Editing a minibinder against a gamma-glutamylcyclotransferase

The target, a gamma-glutamylcyclotransferase from Rhodanobacteraceae or possibly one domain of it: MATLRYFAYGSNMLRERLVARVSTARAVAVGVVRDFRLDFAKVSVDHSGKGDMVSSPGGEVWGVLYEFDASQKADLDKHEGPHYRAQEVVVATPSGDETAWAYMADPQRRDPSNVPYDWYLALIVAGARQGGLPEAYIQALEATTFHVHGDEEWKERKNALAALAAAGMTGVLDEMRQREVLITGG

The starting binder, a 70-residue miniprotein: NEFEEDIEEFGDDDPQYPQKYWLRYSVEELLKIKGGEEYIRELLKRLKAAGSNEEKDDILFEAYKYIKSQ

The predicted pose of the binder on its target:
Amino acid sequence: MATLRYFAYGSNMLRERLVARVSTARAVAVGVVRDFRLDFAKVSVDHSGKGDMVSSPGGEVWGVLYEFDASQKADLDKHEGPHYRAQEVVVATPSGDETAWAYMADPQRRDPSNVPYDWYLALIVAGARQGGLPEAYIQALEATTFHVHGDEEWKERKNALAALAAAGMTGVLDEMRQREVLITGG
Amino acid sequence: NEFEEDIEEFGDDDPQYPQKYWLRYSVEELLKIKGGEEYIRELLKRLKAAGSNEEKDDILFEAYKYIKSQ
Repeated sequence: MATLRYFAYGSNMLRERLVARVSTARAVAVGVVRDFRLDFAKVSVDHSGKGDMVSSPGGEVWGVLYEFDASQKADLDKHEGPHYRAQEVVVATPSGDETAWAYMADPQRRDPSNVPYDWYLALIVAGARQGGLPEAYIQALEATTFHVHGDEEWKERKNALAALAAAGMTGVLDEMRQREVLITGG
Repeated sequence: NEFEEDIEEFGDDDPQYPQKYWLRYSVEELLKIKGGEEYIRELLKRLKAAGSNEEKDDILFEAYKYIKSQ
């Protein structure tokens, strides 16, 4: 049974979200891709920012290295859609360097000024906590500027809330929203 | 809004190409902008003339950039 390695650095770090799409996925290790940085410049159809990795000398992107059955590669590609491209990256893990697939944005679909919606960022924070990423990295994720998204009918928002609930991590989104209220006074 | 029928006629919601949702969101934002109704009419005209999903994506991304610049 052939398997592939996949470096999840965005919302797919959360196991409950990833296995809903790629049922054979299982976490292998925490990893880091060097000389890249995370931003939220990939433009979504809901006008929010989604995660991307961009070349940045000295930078680091932390994530969870997953493995999954090679037969499900097409399912993962389909779920990522036409504006992400699968690329091979070198992931440093405690057991050594590994090559893995990662999804990076089409450069023509980027807006560096964009920010994520609250439910999307919550998936990333939750996945980072679940995976055991470095605390300083998690704190940087938690400091990301975001928009509160109130469109309860948007299916991706519903899916995110379901994944957080399945992980027992609905408190992440609650904490983010409570911080936003305190900062804005409202 | 007055463009709801045009949105519904635009095409199917495809999970891989969710262009109908993208159009609806863009129309709702444009209605909040001075001159936005005129932009919407041109946007819809261009989308009807588009020959591929990639071209439709380009048109919708251009609308996104316009909205953000306002």

The site on the target is made mostly of loops, which carry V45, D46, P82, H83, Q108, R109, D111, N114, H149, D151 and W154. Strands contribute V43 and H47, and a helix adds D77 and K78. The binder meets this surface with a loop (Y17, P18), helix 2 (Y21, W22, Y25, S26) and helix 4 (D57, D58, F61, Y64).

All structures and outcomes here come from computation, and none has been measured in an experiment. Each mutant is built from and compared with the parent, meaning the best design so far. Edits are always to the binder.

1. What does Y64F, which removes a hydroxyl from helix 4, do to the interaction? Prediction: Computed binding goes down sharply, and the starting design stays the parent. The binder's Y64 rests against the target's V43, H47 and D111 and hydrogen-bonds to D111 and N114. Phenylalanine keeps the ring but cannot make those bonds, and the mutant has no reliable modelled pose. Since only the hydroxyl differs, it probably anchors this end of the helix.

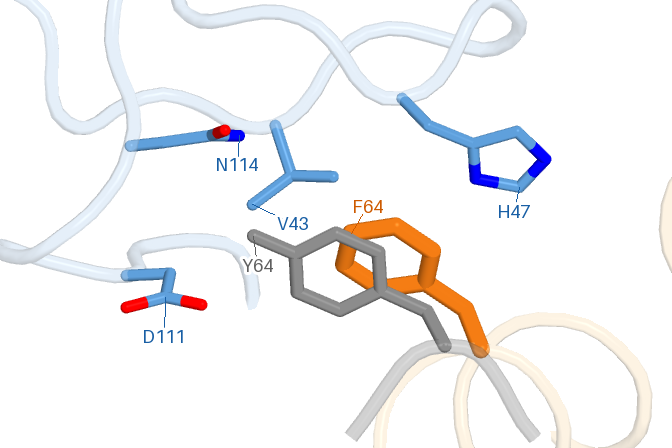
Y64F beside the target's V43, H47, D111 and N114, with the old side chain gray, the new one orange and target residues blue. Throughout, dashed lines are the polar contacts of just the one model drawn; the description keeps to bonds found in a majority of the models.

2. How does the binder fare with Q16M in the loop and K68E in helix 4? Prediction: The pair is strongly disfavored by the calculation and is dropped. In the parent, Q16 only grazes the target's K78, G81 and P82, while K68 lightly touches its D111 and N114. The mutant cannot be placed with confidence. A negative charge introduced near D111 could be repelled, but the effects of the two edits cannot be separated.

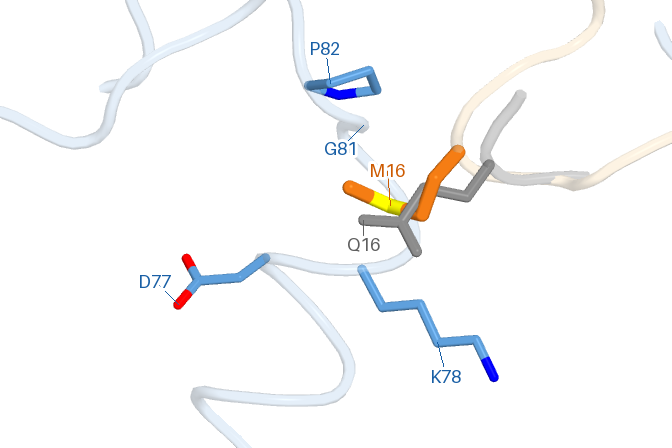
Q16M, with the mutant laid onto the parent's pose, near the target's D77, K78, G81 and P82.

3. What follows from D58N, an acid-to-amide edit in helix 4? Prediction: Computed binding stays about level, and the parent is kept. The binder's D58 forms a salt bridge with the target's R109, and asparagine replaces this with a hydrogen bond to the same arginine. A neutral polar partner appears to serve as well as a charged one here.

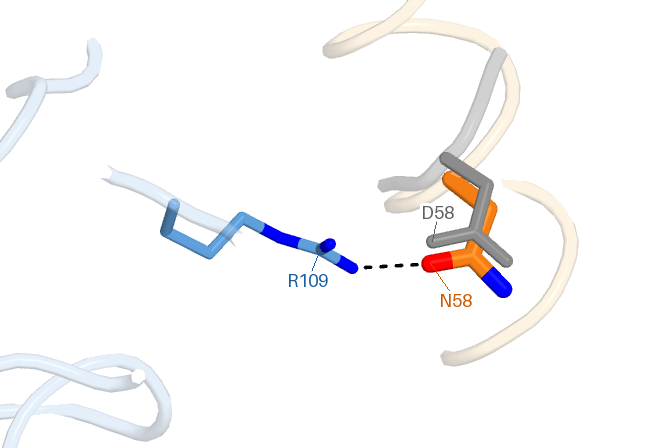
D58N next to the target's R109.

4. What is the effect of S26D, which adds a negative charge to helix 2? Prediction: The modelled interaction gets stronger, and this mutant becomes the parent. Serine and aspartate both hydrogen-bond to the target's H47, so the partner is unchanged. A carboxylate may make the better bond, because it is a strong acceptor and can also attract any positive charge the histidine carries.

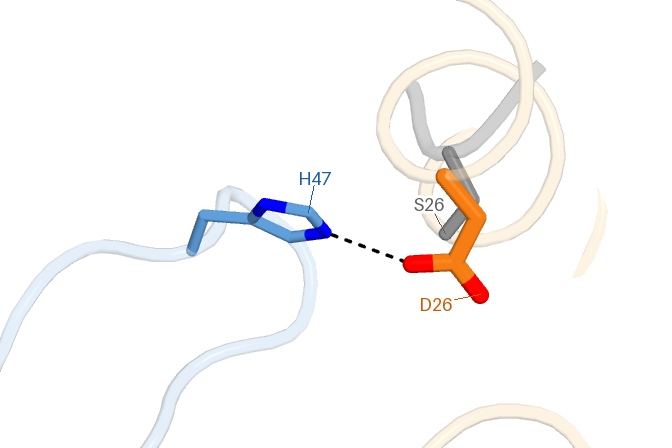
S26D next to the target's H47.

5. How does Y17D, an aromatic-to-acid edit in the loop, compare? Prediction: It is expected to hurt binding and is not kept. The binder's Y17 lies against the target's P82, a common pairing of rings, whereas aspartate finds no lasting contact. The binder's Q16 now leans on the target's W154 and hydrogen-bonds to the backbone of E153 and K155, but the binder's Y25 loses a hydrogen bond to H149. The cost may come from this wider rearrangement as much as from the missing ring.

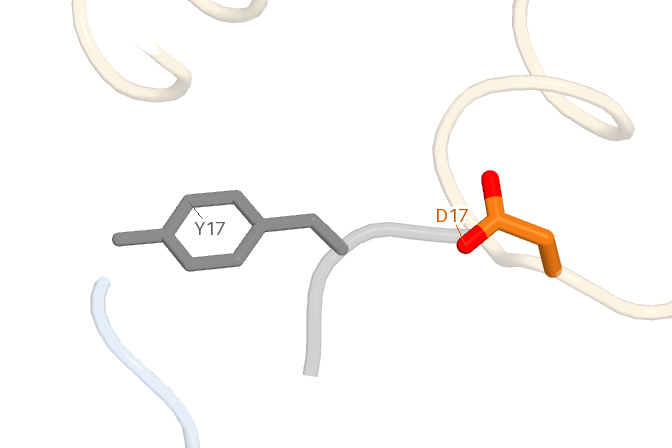
Y17D, with the parent laid onto the new pose and no target residue close enough to be drawn.

6. What happens when P18T replaces a proline in the loop? Prediction: The calculation has no real preference, so the parent stands. Threonine sits against the target's V45 as proline does, suggesting that another small side chain with some nonpolar surface will do. The binder's Y17 also comes away from the target's P82 at no apparent cost, so that contact alone is unlikely to explain the Y17D result.

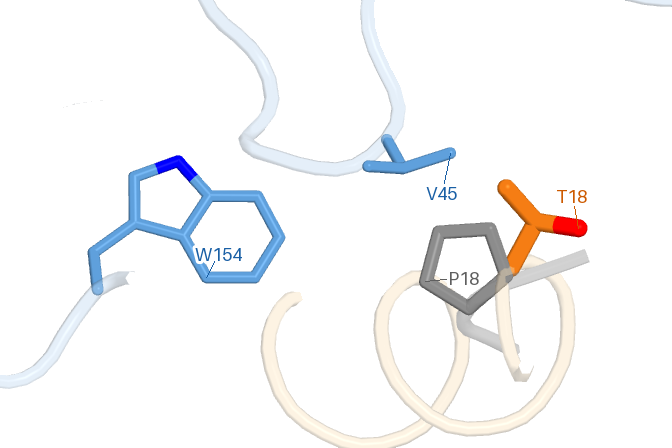
P18T near the target's V45 and W154.

7. What comes of combining Q16I in the loop with Y64R in helix 4? Prediction: The modelled interaction gets much weaker, and both edits are discarded. No dependable pose emerges. The binder's Q16 has only glancing contacts to lose, while its Y64 has both ring packing and hydrogen bonds to the target's D111 and N114. Arginine could in principle pair with D111, but it differs from tyrosine in shape and flexibility. Given Y64F, position 64 is the likelier cause, though Q16I may contribute.

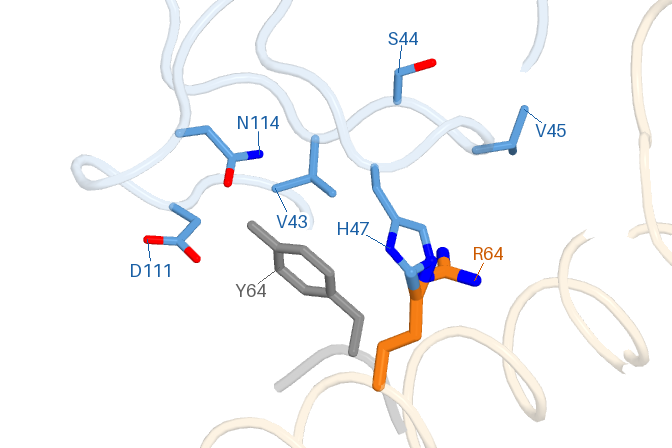
Y64R among the target's V43, S44, V45, H47, D111 and N114.

8. How do Y21N in helix 2 and D57W in helix 4 act together? Prediction: They are predicted to impair binding, leaving the parent in place. The binder's Y21 lies on the target's W154, but the shorter asparagine only brushes V45. At position 57, tryptophan trades a hydrogen bond to the target's H83 for packing on P82 and H83. Elsewhere, the binder's W22, Y25 and E54 gain contacts with H83, W154 and R109 respectively, while its P18, Y25 and F61 lose those with V45, H149 and Q108. With so much shifting, neither edit can be singled out.

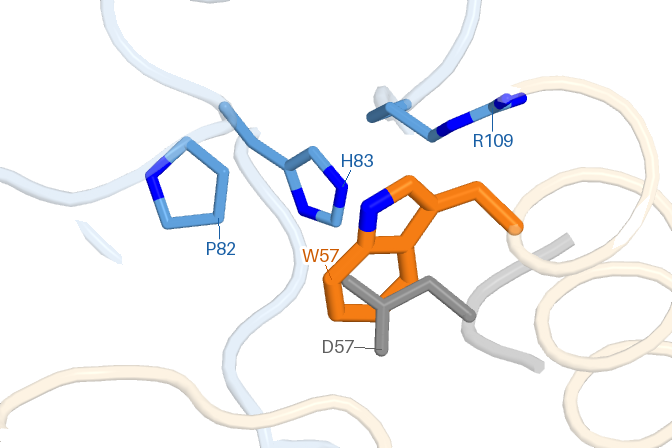
D57W beside the target's P82, H83 and R109.

9. What does E54A, which shortens an acidic side chain in helix 4, change? Prediction: The modelled interaction is essentially the same, and the edit is not adopted. Glutamate and alanine both make only marginal contact with the target's R109. Lying near an arginine does not seem enough to make this acid useful.

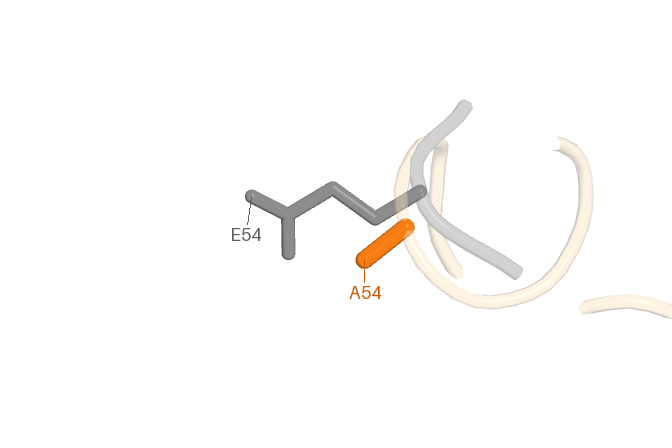
E54A, with no target residue close enough to be drawn.

10. What is the result of D26N in helix 2 together with K68S in helix 4? Prediction: Computed binding goes down, so the parent retains D26 and K68. Asparagine still hydrogen-bonds to the target's H47, and serine, like lysine, just reaches its D111. The binder's D57 even gains a salt bridge to the target's R109, so the contacts do not account for the decline. Losing the charge at position 26 would fit the S26D result, but K68S also removes a positive charge near an acid.

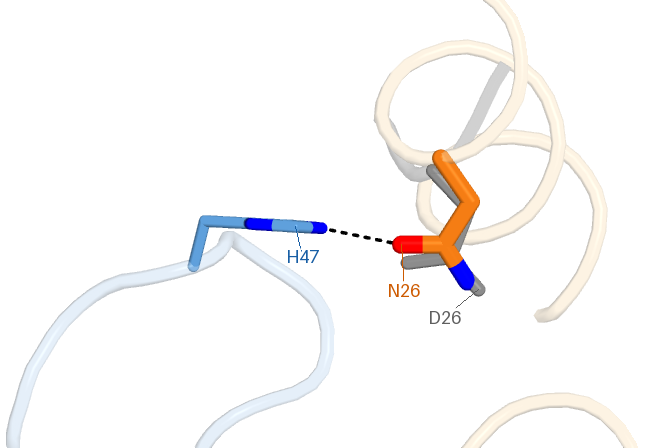
D26N next to the target's H47.

11. What does F61Y, which adds a hydroxyl to a ring in helix 4, do? Prediction: It is expected neither to help nor to hurt appreciably, and the parent is unchanged. The binder's F61 nestles against the target's V43, Q108 and R109. Tyrosine keeps the packing on V43 and R109 and hydrogen-bonds to the backbone of Q108, while the binder's Y25 picks up contact with the target's W154. The shared ring seems to do the work, with little to gain from the extra bond.

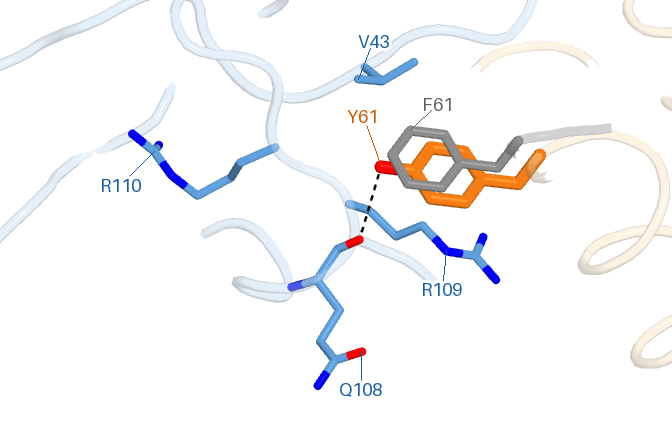
F61Y among the target's V43, Q108, R109 and R110.

12. How does the calculation treat Y17M in the loop plus E29R in helix 2? Prediction: It disfavors the pair, and neither edit carries forward. Methionine preserves tyrosine's contact with the target's P82. Arginine lies against the target's H47, which glutamate only skims, and the binder's K68 gains a salt bridge to D111. These contacts leave the outcome unexplained. A positive charge may suit H47 poorly, or methionine may be an imperfect substitute for the ring.

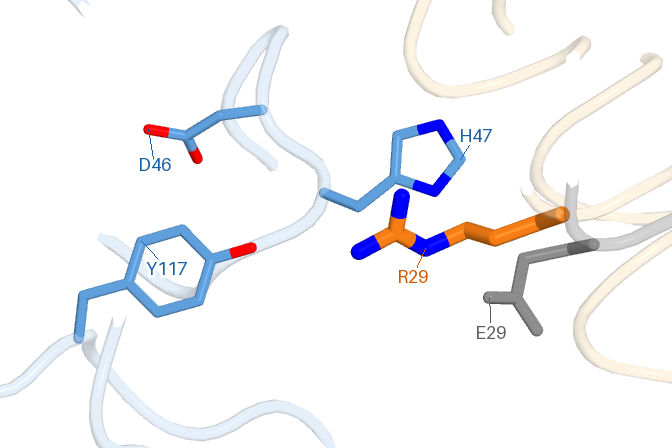
E29R near the target's D46, H47 and Y117.

13. What happens with F61I, which puts a branched aliphatic side chain in helix 4? Prediction: This edit is predicted to impair binding severely and is rejected. The parent's F61 spans the target's V43, Q108 and R109, but with isoleucine the complex has no trustworthy pose. As tyrosine is tolerated here, hydrophobicity alone seems insufficient. A flat ring can probably reach and cover these side chains in a way isoleucine cannot.

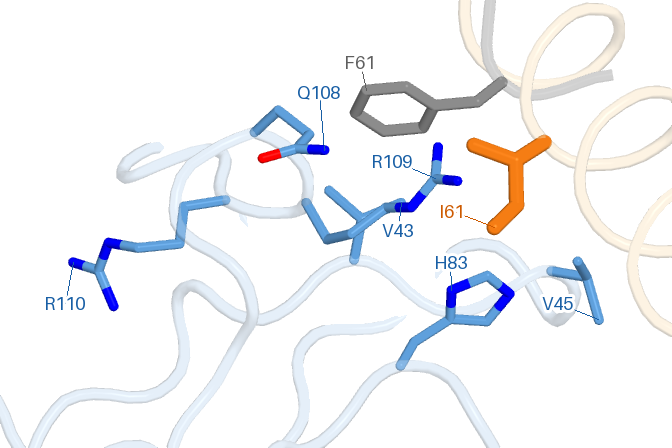
F61I among the target's V43, V45, H83, Q108, R109 and R110.

14. What do Y21M in helix 2 and L47V in helix 3 of the binder do together? Prediction: Computed binding goes up, and the new parent carries both edits along with S26D. Methionine takes over tyrosine's packing on the target's W154, and its flexible, sulfur-containing chain may fit the indole ring well. The binder's residue 47 has no persistent target contact as either leucine or valine, so any effect is presumably through the fold. Neither edit is tested alone, so the credit cannot be assigned.

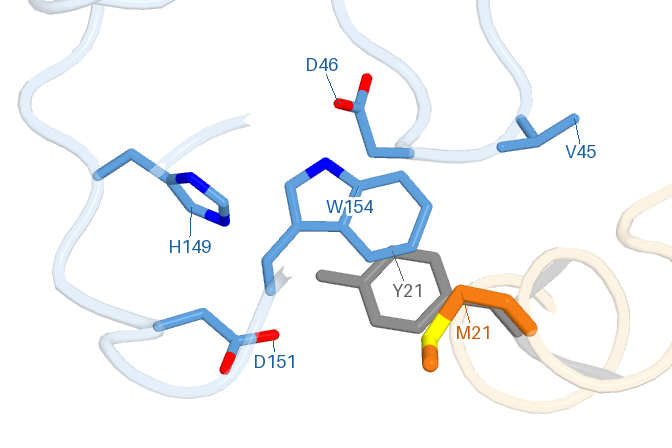
Y21M near the target's V45, D46, H149, D151 and W154.

15. What follows when Y25W in helix 2 is paired with Y64Q in helix 4? Prediction: The pair is expected to hurt binding greatly and is set aside. The parent's Y25 rests on the target's D46 and H47 and hydrogen-bonds to H149 and D151. Tryptophan is bulkier and lacks the hydroxyl, while glutamine at position 64 lacks the ring that meets the target's V43, H47 and D111. The mutant yields no credible pose. Losing Y64 could be enough by itself, so this says little about tryptophan at position 25.

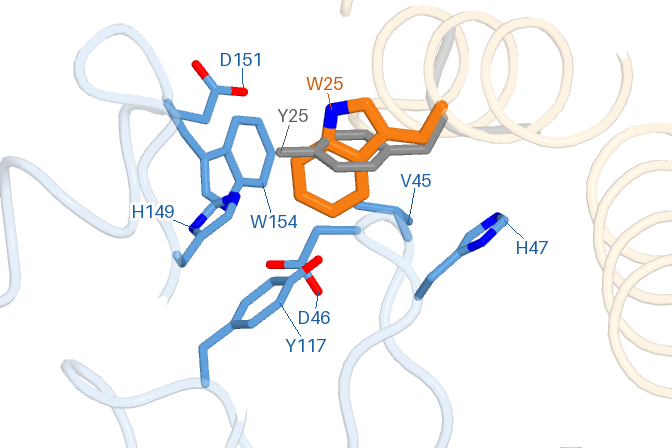
Y25W, with the mutant laid onto the parent's pose, near the target's V45, D46, H47, Y117, H149, D151 and W154.

16. How does helix 2 respond to Y25N and E29R together? Prediction: The modelled interaction gets weaker, and the parent holds. Asparagine touches the target's D46 and hydrogen-bonds to the backbone of V45, but gives up tyrosine's contacts with H47, H149 and D151. Arginine packs against H47, as the parent's E29 does, and adds hydrogen bonds to H47, Y117 and the backbone of D46. The binder's W22 gains contact with the target's V43, S44 and H47, while its Q16 leaves K78. The new contacts may not repay the loss of tyrosine's reach, although E29R, present in both this mutant and mutant 12, could itself be a liability.

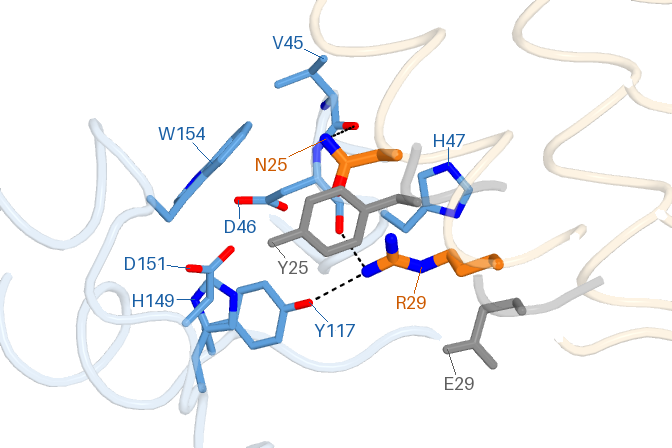
Y25N and E29R near the target's V45, D46, H47, Y117, H149, D151 and W154.

17. What is the effect of D26F in helix 2 combined with K68E in helix 4? Prediction: Computed binding falls steeply, and neither edit is retained. The mutant has no well-defined pose. Phenylalanine cannot make the hydrogen bond that the binder's D26 forms with the target's H47, and K68E again places an acid near the target's D111. Either could be responsible. Both mutants containing K68E lose their pose, which casts suspicion on it without isolating it.

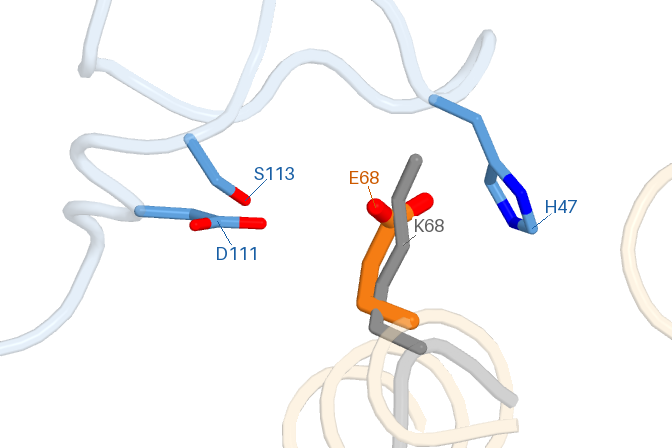
K68E, with the mutant laid onto the parent's pose, near the target's H47, D111 and S113.

18. What does Q19N, which shortens an amide side chain in helix 2, do? Prediction: It is predicted to improve binding, and the mutant becomes the parent. Neither glutamine nor asparagine keeps up a contact with the target, but the binder's D57 gains a salt bridge to the target's R109. The effect is probably indirect, perhaps through the shape of the junction between loop and helix. The same bridge appears in the disfavored mutant 10, so it is not a secure explanation.

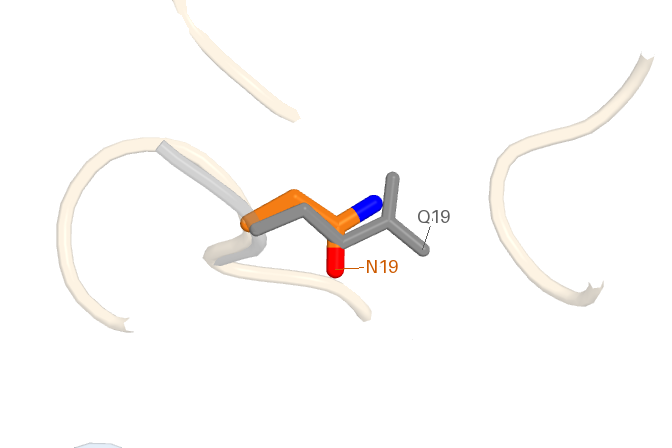
Q19N, with no target residue close enough to be drawn.

The best design overall carries Q19N, Y21M, S26D and L47V. Its predicted binding is far stronger than that of the starting design, and its interface is modelled with confidence.

Its sequence: NEFEEDIEEFGDDDPQYPNKMWLRYDVEELLKIKGGEEYIRELLKRVKAAGSNEEKDDILFEAYKYIKSQ

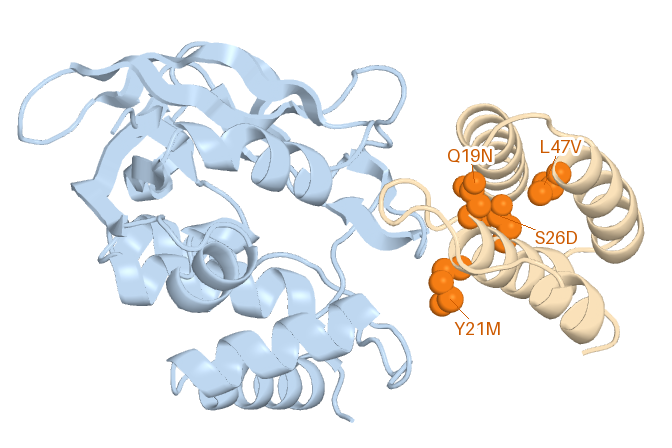
The whole final complex, with the target pale blue, the binder pale orange and side chains that differ from the start shown as orange spheres.

What the predictions favor against this target is, first, a pair of aromatic anchors on binder helix 4. Position 64 needs tyrosine among the residues tried, with its ring on the target's V43 and H47 and its hydrogen bonds to D111 and N114. Position 61 takes phenylalanine or tyrosine against the target's V43, Q108 and R109. Around them, the binder's D57 engages H83 and R109, position 58 offers R109 either aspartate or asparagine, and K68 pairs with D111.

On helix 2, the calculation favors aspartate at position 26 facing the target's H47. Less certainly, because the edits come in pairs, it favors tyrosine at 25 reaching H149 and D151, methionine at 21 on W154 and glutamate at 29 beside H47. The binder's W22 and a proline or threonine at 18 cover the target's V45, though W22 is never varied. Asparagine at 19 is favored without touching the target.

The clearest things to avoid are removing the hydroxyl at binder position 64, replacing the ring at 61 with isoleucine and putting aspartate at 17. An acid at 68 and arginine at 29 are suspect, though neither is tested alone. Extra contacts are no guarantee, since several mutants gain them while their computed binding stays level or goes down.